Biochemist: What are the two sequences?

Structural biologist: The target is a CHAD domain-containing protein from Alphaproteobacteria, possibly just one domain of it: MLSAPLSLGELIDRLTILEIKARRIASPTKRAKVRRELEGLRKIASPYETMAALIVLKRRLRAVNSVLWSLEEASRQRLRRAPNAPGKAAALLTRIARGNDLRHRIKQRISRLAKGGLVEQKSYYS

The starting design is a 90-residue minibinder: DSVEVDERFSLKAGARALRGARRPGARRLRRRREAGRVPSAADQLFYDAVEALLEYMRDGDHPEEERKLIRELFEALVDLFRRLRRRRRR

Here is the predicted structure of the unmutated complex.
């Protein structure tokens, strides 16, 4: 598996998205593929996941990502189905933008837990 | 399609996290499935996300600006859920 320098916030953000997918996908084949990617990213995140601060922040990021996905899905369905009510859709989009602000702030706080804001990738071979 | 209606962004991790940390919503949704009335995966995501967000609000100090954003997001989710619930009754 090829690892590249990442912000810890981006890594954890991807992890939470994959965790959401792994619980949602009913197809065993697609679920297995998601779980393999999740396992790979968890190995990279493993040194950080016992940190109490990360455990809390990851849980919050996962919840925000779940809420954002639902709001975005509903907002798009509303826009496609009812173009004659754009005011309600616009208000929802504004709240989605605020939720994305929250998501980004949490990602920043997570990244600050790692030195220099990046995931340290130890050589697995020294 | 080109929409983020990608099922990959959905519900299962949220439900698992809630089941492991808080659980009343997850158990209630499971009971509805057993009664032969299965809420959509999106409905379960709404329930699970609301409960996780509420637990975030209780989970400790948050910067004031983040608390404001969390509250706004929660209100939007509640509004959306109420509308979806009314539509499902018919």
């Amino acid at each position: 598996m090829l690892s590249a320098p990442l912000s810890l916030g981006e890594l954890i953000d991807r992890l939470t998205i994959l965790e959401i997918k792994a619980r949602r996908i009913a197809s065993p084949t697609k679920r297995a593929k998601v779980r393999r990617e999740l396992e790979g990213l968890r190995k990279i995140a493993s040194p950080y996941e016992t940190m109490a601060a990360l455990i809390v922040l990851k849980r919050r990021l996962r919840a925000v990502n779940s809420v954002l996905w639902s709001l975005e899905e509903a907002s798009r369905q509303r826009l496609r189905r009812a173009p004659n009510a754009p005011g309600k859709a616009a208000a929802l989009l504004t709240r989605i933008a605020r939720g994305n602000d929250l998501r980004h702030r949490i990602k920043q706080r997570i990244s600050r837990l790692a030195k220099g804001g990046l995931v340290e990738q130890k050589s697995y071979y020294s | 399609d080109s929409v983020e209606v990608d099922e990959r962004f959905s519900l299962k991790a949220g439900a698992r996290a809630l089941r492991g940390a808080r659980r009343p919503g997850a158990r209630r949704l499971r009971r509805r499935r057993e009664a032969g009335r299965v809420p959509s995966a999106a409905d379960q995501l709404f329930y699970d996300a609301v409960e996780a967000l509420l637990e975030y609000m209780r989970d400790g100090d948050h910067p004031e600006e983040e608390r404001k954003l969390i509250r706004e997001l929660f209100e939007a989710l509640v509004d959306l859920f109420r509308r979806l619930r009314r539509r499902r009754r018919r």

Biochemist: What is the site like?

Structural biologist: It is a helical surface rich in arginines, including the target's Arg24, Arg60, Arg95 and Arg109, mixed with nonpolar residues such as Val67 and Leu102. All the structures and binding effects here are computed predictions, not measurements.

Biochemist: The first mutant is K12S, in the binder's second helix. What does Lys12 touch?

Structural biologist: That can't be assigned, because the starting design has no reliable placement on the target. The prediction is essentially unchanged. Trading the long cation for a small hydroxyl leaves the placement just as uncertain.

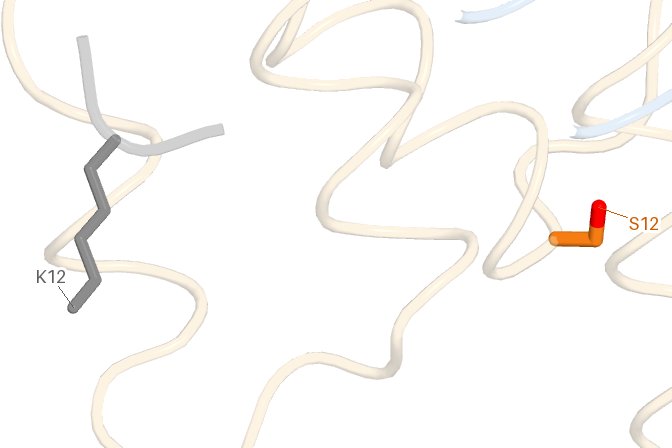
K12S, with the old binder overlaid on the new pose and no target residue near enough to draw; close-ups show old side chains in gray, new in orange and target residues in blue. Each close-up shows one of several predicted models, with close polar atoms joined by dashes; the text goes by what most predictions agree on, which may be fewer bonds.

Biochemist: What about its neighbor, with A13D?

Structural biologist: Ala13 has no known partner either, and predicted binding stays level. An acid might suit so basic a target, but this one yields no settled complex.

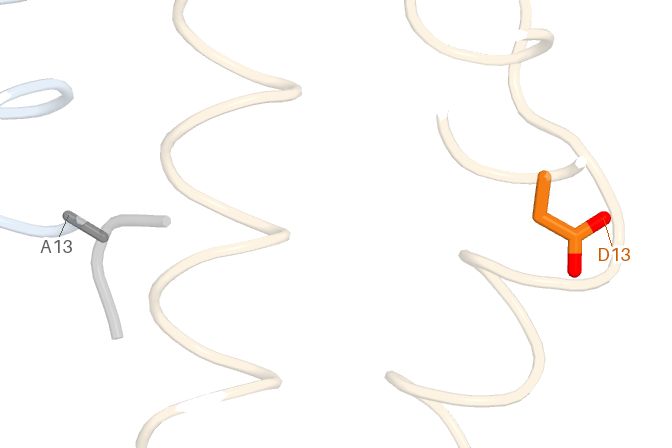
A13D, with the old binder overlaid on the new pose and no target residue within drawing range.

Biochemist: And I70R, in the fourth helix?

Structural biologist: Ile70's contacts are likewise unknown. This is a predicted loss, again without a trustworthy pose. Extra positive charge may be unwelcome near the target's arginines, but no contacts confirm that.

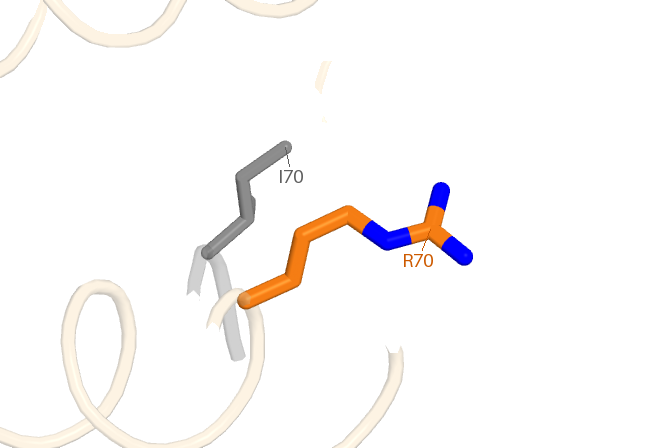
I70R, with the old binder overlaid on the new pose and no target residue close enough to show.

Biochemist: What does E4I with R16T do?

Structural biologist: Glu4 in the first helix and Arg16 in the second have no assignable partners. Replacing both makes no real difference to the prediction, and the binder remains unplaced.

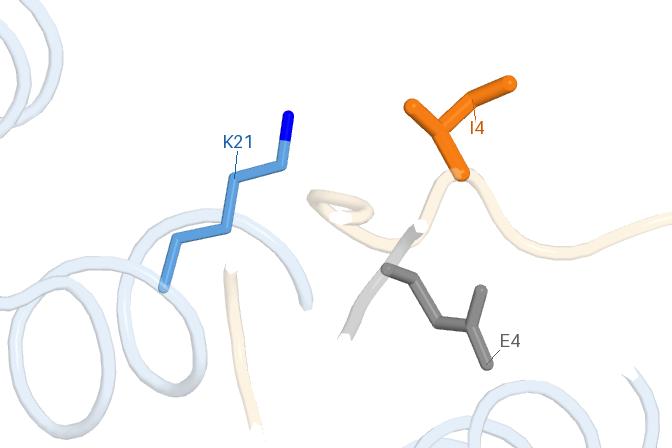
E4I near the target's Lys21, with the old binder overlaid on the new pose.

Biochemist: And R8G with A13E?

Structural biologist: Arg8, in the first helix, is as unplaced as Ala13. The predicted outcome is a tie. The binder becomes less positive but still doesn't settle, so the starting design remains the running best.

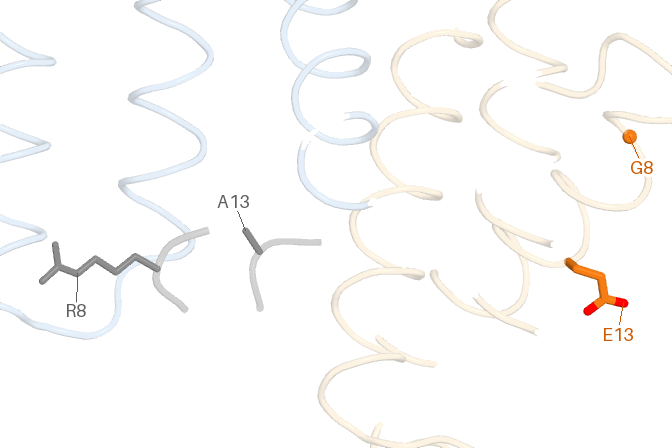
R8G and A13E, with the old binder overlaid on the new pose and no target residue near enough to draw.

Biochemist: Next come R22F in the second helix and L45F in the third.

Structural biologist: Neither Arg22 nor Leu45 has defined contacts. The pair brings a large predicted gain and becomes the running best. The binder now has a credible pose, with Phe45 against the target's Ile20, Arg24, Ser66 and Trp69, while Phe22 makes no consistent contact. The ring at 45 may help seat the helix, but the swaps come together, so neither can take the credit.

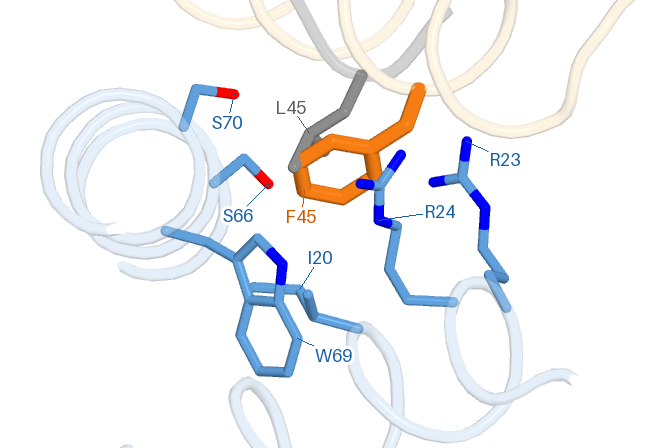
L45F among the target's Ile20, Arg23, Arg24, Ser66, Trp69 and Ser70.

Biochemist: On that background, what about I70K with L73A?

Structural biologist: In the binder's fourth helix, Ile70 rests on the target's Leu102, and Leu73 on Val64 and Val67. The result is a large predicted loss, and the pose becomes unreliable again. Putting a charge against a nonpolar patch while shortening a side chain that covers it plausibly undoes the packing, though I can't divide the blame.

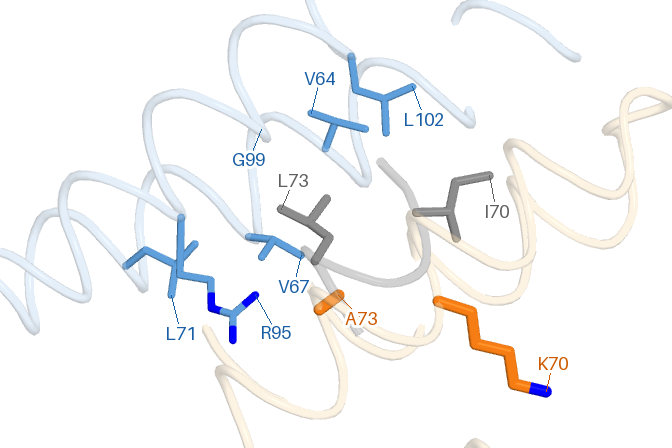
I70K and L73A overlaid on the earlier design's pose, near the target's Val64, Val67, Leu71, Arg95, Gly99 and Leu102.

Biochemist: What happens with F45N?

Structural biologist: It replaces the ring lying against the target's Ile20, Arg24, Ser66 and Trp69. We get a predicted gain and a new running best. Asn45 keeps only Arg24, but adds a hydrogen bond to it, and the binder's Ala49 now meets the target's Val67. A small amide may suit the arginine better and let the helix sit closer. Evidently the pose can do without the ring.

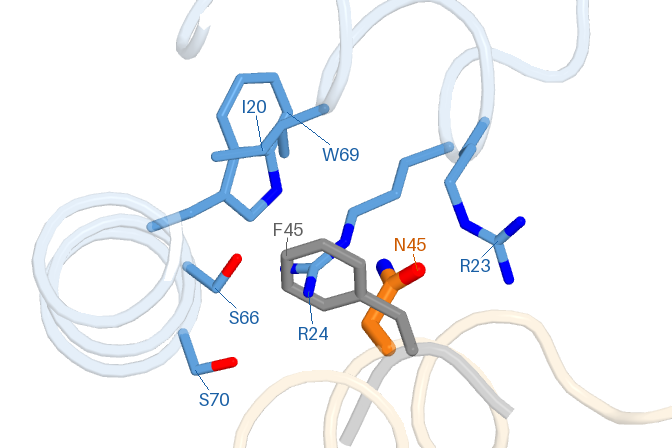
F45N beside the target's Ile20, Arg23, Arg24, Ser66, Trp69 and Ser70.

Biochemist: And P63F, in the loop before the fourth helix?

Structural biologist: Pro63 only grazes the target's Arg109. The swap gives a predicted loss, even though Phe63 lies against Arg109 and the binder's Glu66 gains a salt bridge to the target's Arg60. Those contacts don't explain it; perhaps the loop needs proline's rigidity.

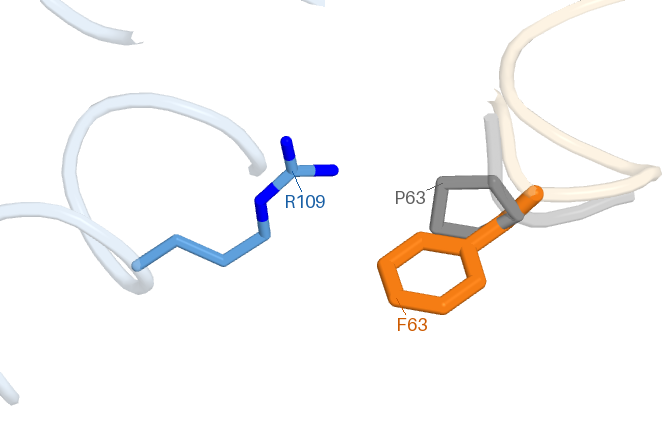
P63F next to the target's Arg109.

Biochemist: What about L73F?

Structural biologist: Leu73 sits on the target's Val64 and Val67. Phenylalanine produces a predicted gain and is carried forward in the running best. The ring reaches Val67, Arg98, Gly99 and Leu102, probably using room left by the glycine's lack of a side chain. The pose shifts, bringing the binder's Phe46 onto the target's Ser70 and Leu71, and its Leu53 onto Ala63 in place of Ala52. Salt bridges from the binder's Asp48 and Glu55 to Arg23 and Arg59 disappear, so better packing seems to outweigh them.

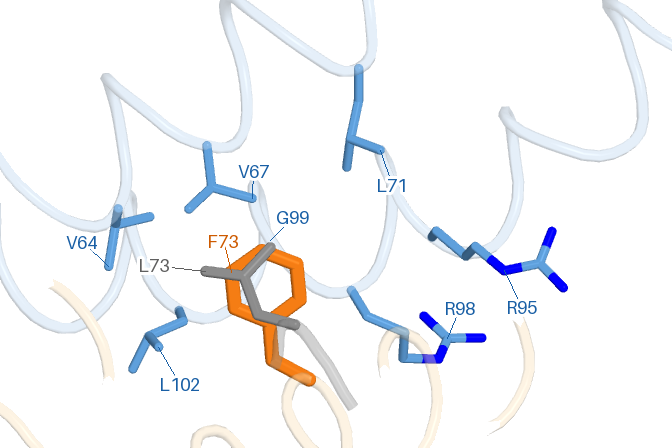
L73F among the target's Val64, Val67, Leu71, Arg95, Arg98, Gly99 and Leu102.

Biochemist: How does L53I fare, in the third helix?

Structural biologist: Leu53 covers the target's Ala63, Val64 and Val67. The predicted loss is large. Ile53 touches the same residues, but the binder's Tyr56 and Met57 lose their hold on the target's Arg60, and Tyr56 leaves Arg59 for Val64. Leucine's exact shape probably matters, since isoleucine branches nearer the backbone and may nudge the helix.

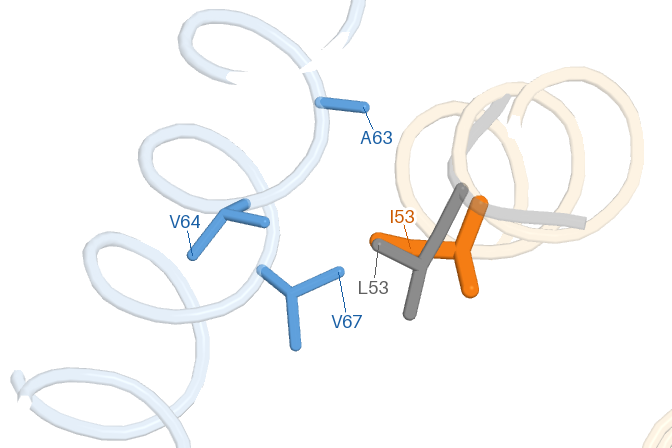
L53I facing the target's Ala63, Val64 and Val67.

Biochemist: And D43E, earlier in that helix?

Structural biologist: Asp43 has no lasting contact with the target. Predicted binding suffers a large loss. Glu43 makes no steady contact either, though the binder's Phe46 lets go of the target's Leu71. Aspartate may support the local fold, but the contacts hardly account for an effect this big.

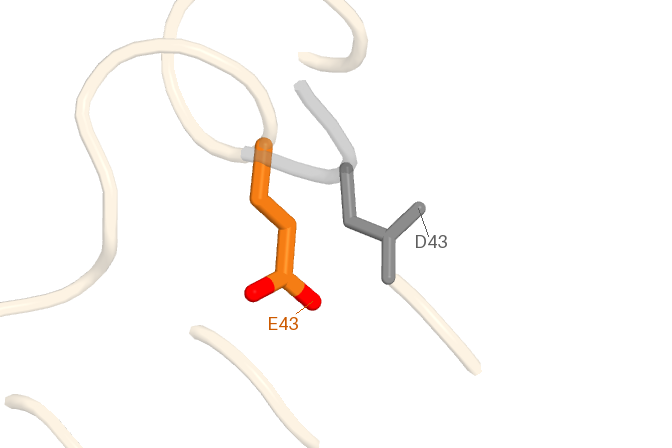
D43E, with no target residue close enough to draw.

Biochemist: What does A49M do?

Structural biologist: Ala49, on the third helix, tucks against the target's Ser66 and Val67. Here the prediction is a large loss. Met49 reaches Val67, Ser70 and Leu71, and the pose shifts: the binder's Phe46 comes off Ser70 and Leu71, and its Asn45 off Arg24. The longer side chain seems to crowd a tight spot, and new contacts from the binder's Tyr56 and Asp59 don't compensate.

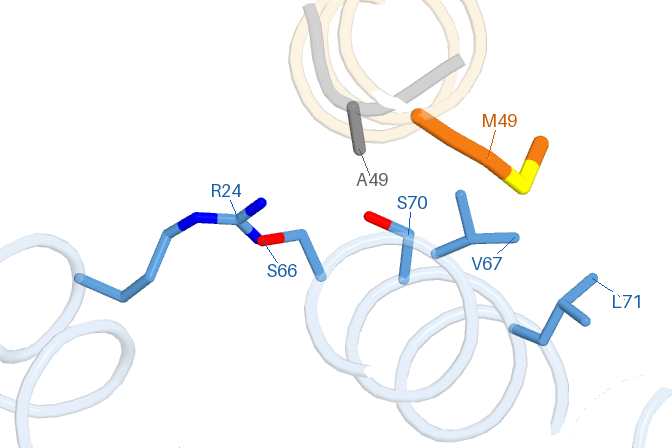
A49M near the target's Arg24, Ser66, Val67, Ser70 and Leu71.

Biochemist: What about L77Y with L84A, both in the fourth helix?

Structural biologist: Leu77 leans on the target's Val67, while Leu84 just brushes Arg78. Together the swaps cause a large predicted loss. Tyr77 keeps Val67 and hydrogen bonds to Ser70, and Ala84 has no stable partner. The binder moves, its Phe46 leaving Ser70 and Leu71 and its Leu53 leaving Ala63. Tyrosine may compete for Phe46's space, but the two swaps aren't separated.

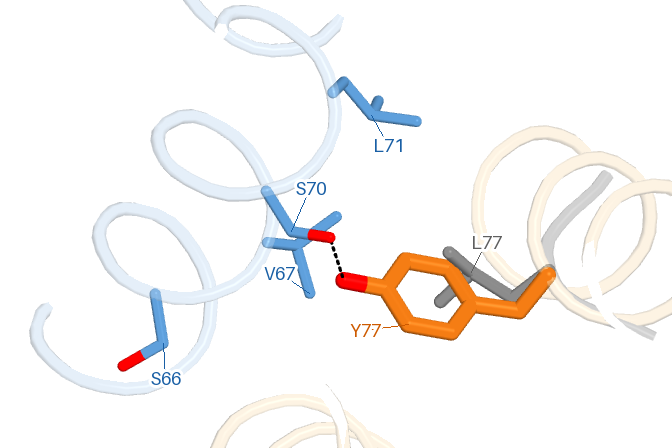
L77Y near the target's Ser66, Val67, Ser70 and Leu71, with the old binder overlaid on the new pose.

Biochemist: And E75L, in the same helix?

Structural biologist: Glu75 has no regular partner on the target. A large predicted loss follows. Leu75 finds none either, yet the binder's Phe46 loses Leu71, and its Tyr56 trades Arg59 and Arg60 for Ile106. Removing an acid could weaken attraction to this basic surface or disturb the fold; the cause is unclear.

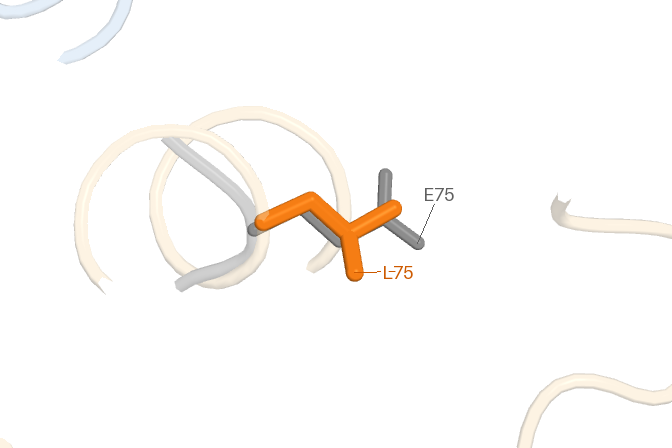
E75L, with no target residue within drawing range.

Biochemist: What about L53Q?

Structural biologist: This again replaces the leucine on the target's Ala63, Val64 and Val67, and the outcome is a large predicted loss. Gln53 retains only Ala63, its polar amide presumably a poor match for the valines. Taken with isoleucine, that suggests the spot needs both leucine's shape and its nonpolar character.

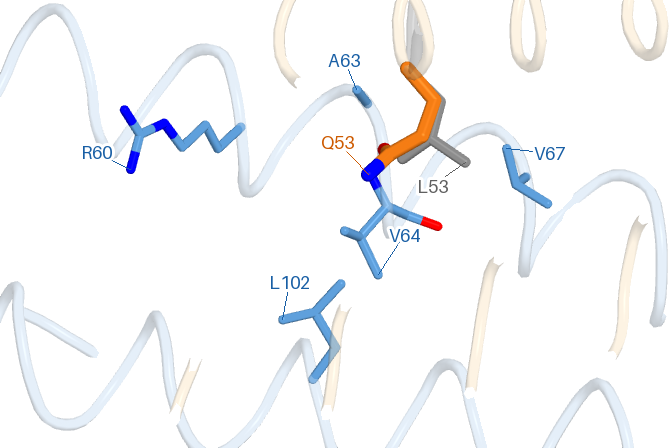
L53Q near the target's Arg60, Ala63, Val64, Val67 and Leu102.

Biochemist: Which design is best overall?

Structural biologist: The one carrying R22F, L45N and L73F, a large predicted gain over the start, with a confidently modelled interface: DSVEVDERFSLKAGARALRGAFRPGARRLRRRREAGRVPSAADQNFYDAVEALLEYMRDGDHPEEERKLIREFFEALVDLFRRLRRRRRR

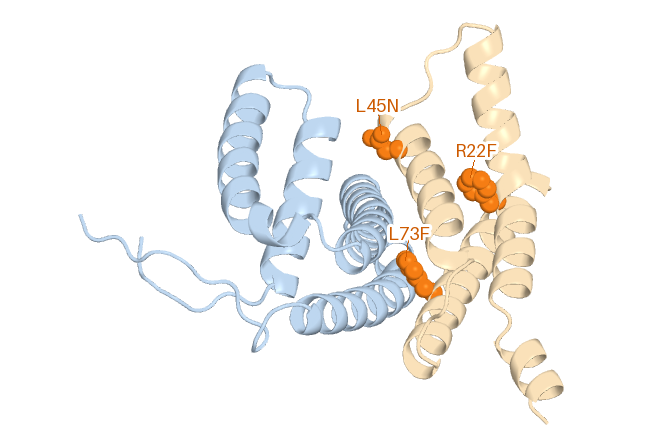
The whole final complex, with the target pale blue, the binder pale orange and side chains that differ from the start as orange spheres.

Biochemist: So what does this target want from a binder?

Structural biologist: The predictions favor a closely fitted nonpolar center, built from the binder's third and fourth helices around the target's Val67 and Leu102. That means a small residue at binder position 49, leucine at 53 and an aromatic ring at 73, supported by Phe46, Leu69, Ile70, Leu77 and Leu80.

At the rim, they favor partners for the target's arginines: the small amide of Asn45 by Arg24, Tyr56, Met57 and His62 by Arg60, and the acids Glu66 and Asp79 forming salt bridges to Arg109 and Arg95. The binder's Arg83 and Arg87 sit near like charges, an untested possible weakness.

The models argue against positive charge at binder position 70, extra bulk at 49, and isoleucine or glutamine at 53. They also favor keeping Pro63, along with Asp43 and Glu75, even though those two acids make no steady contact with the target.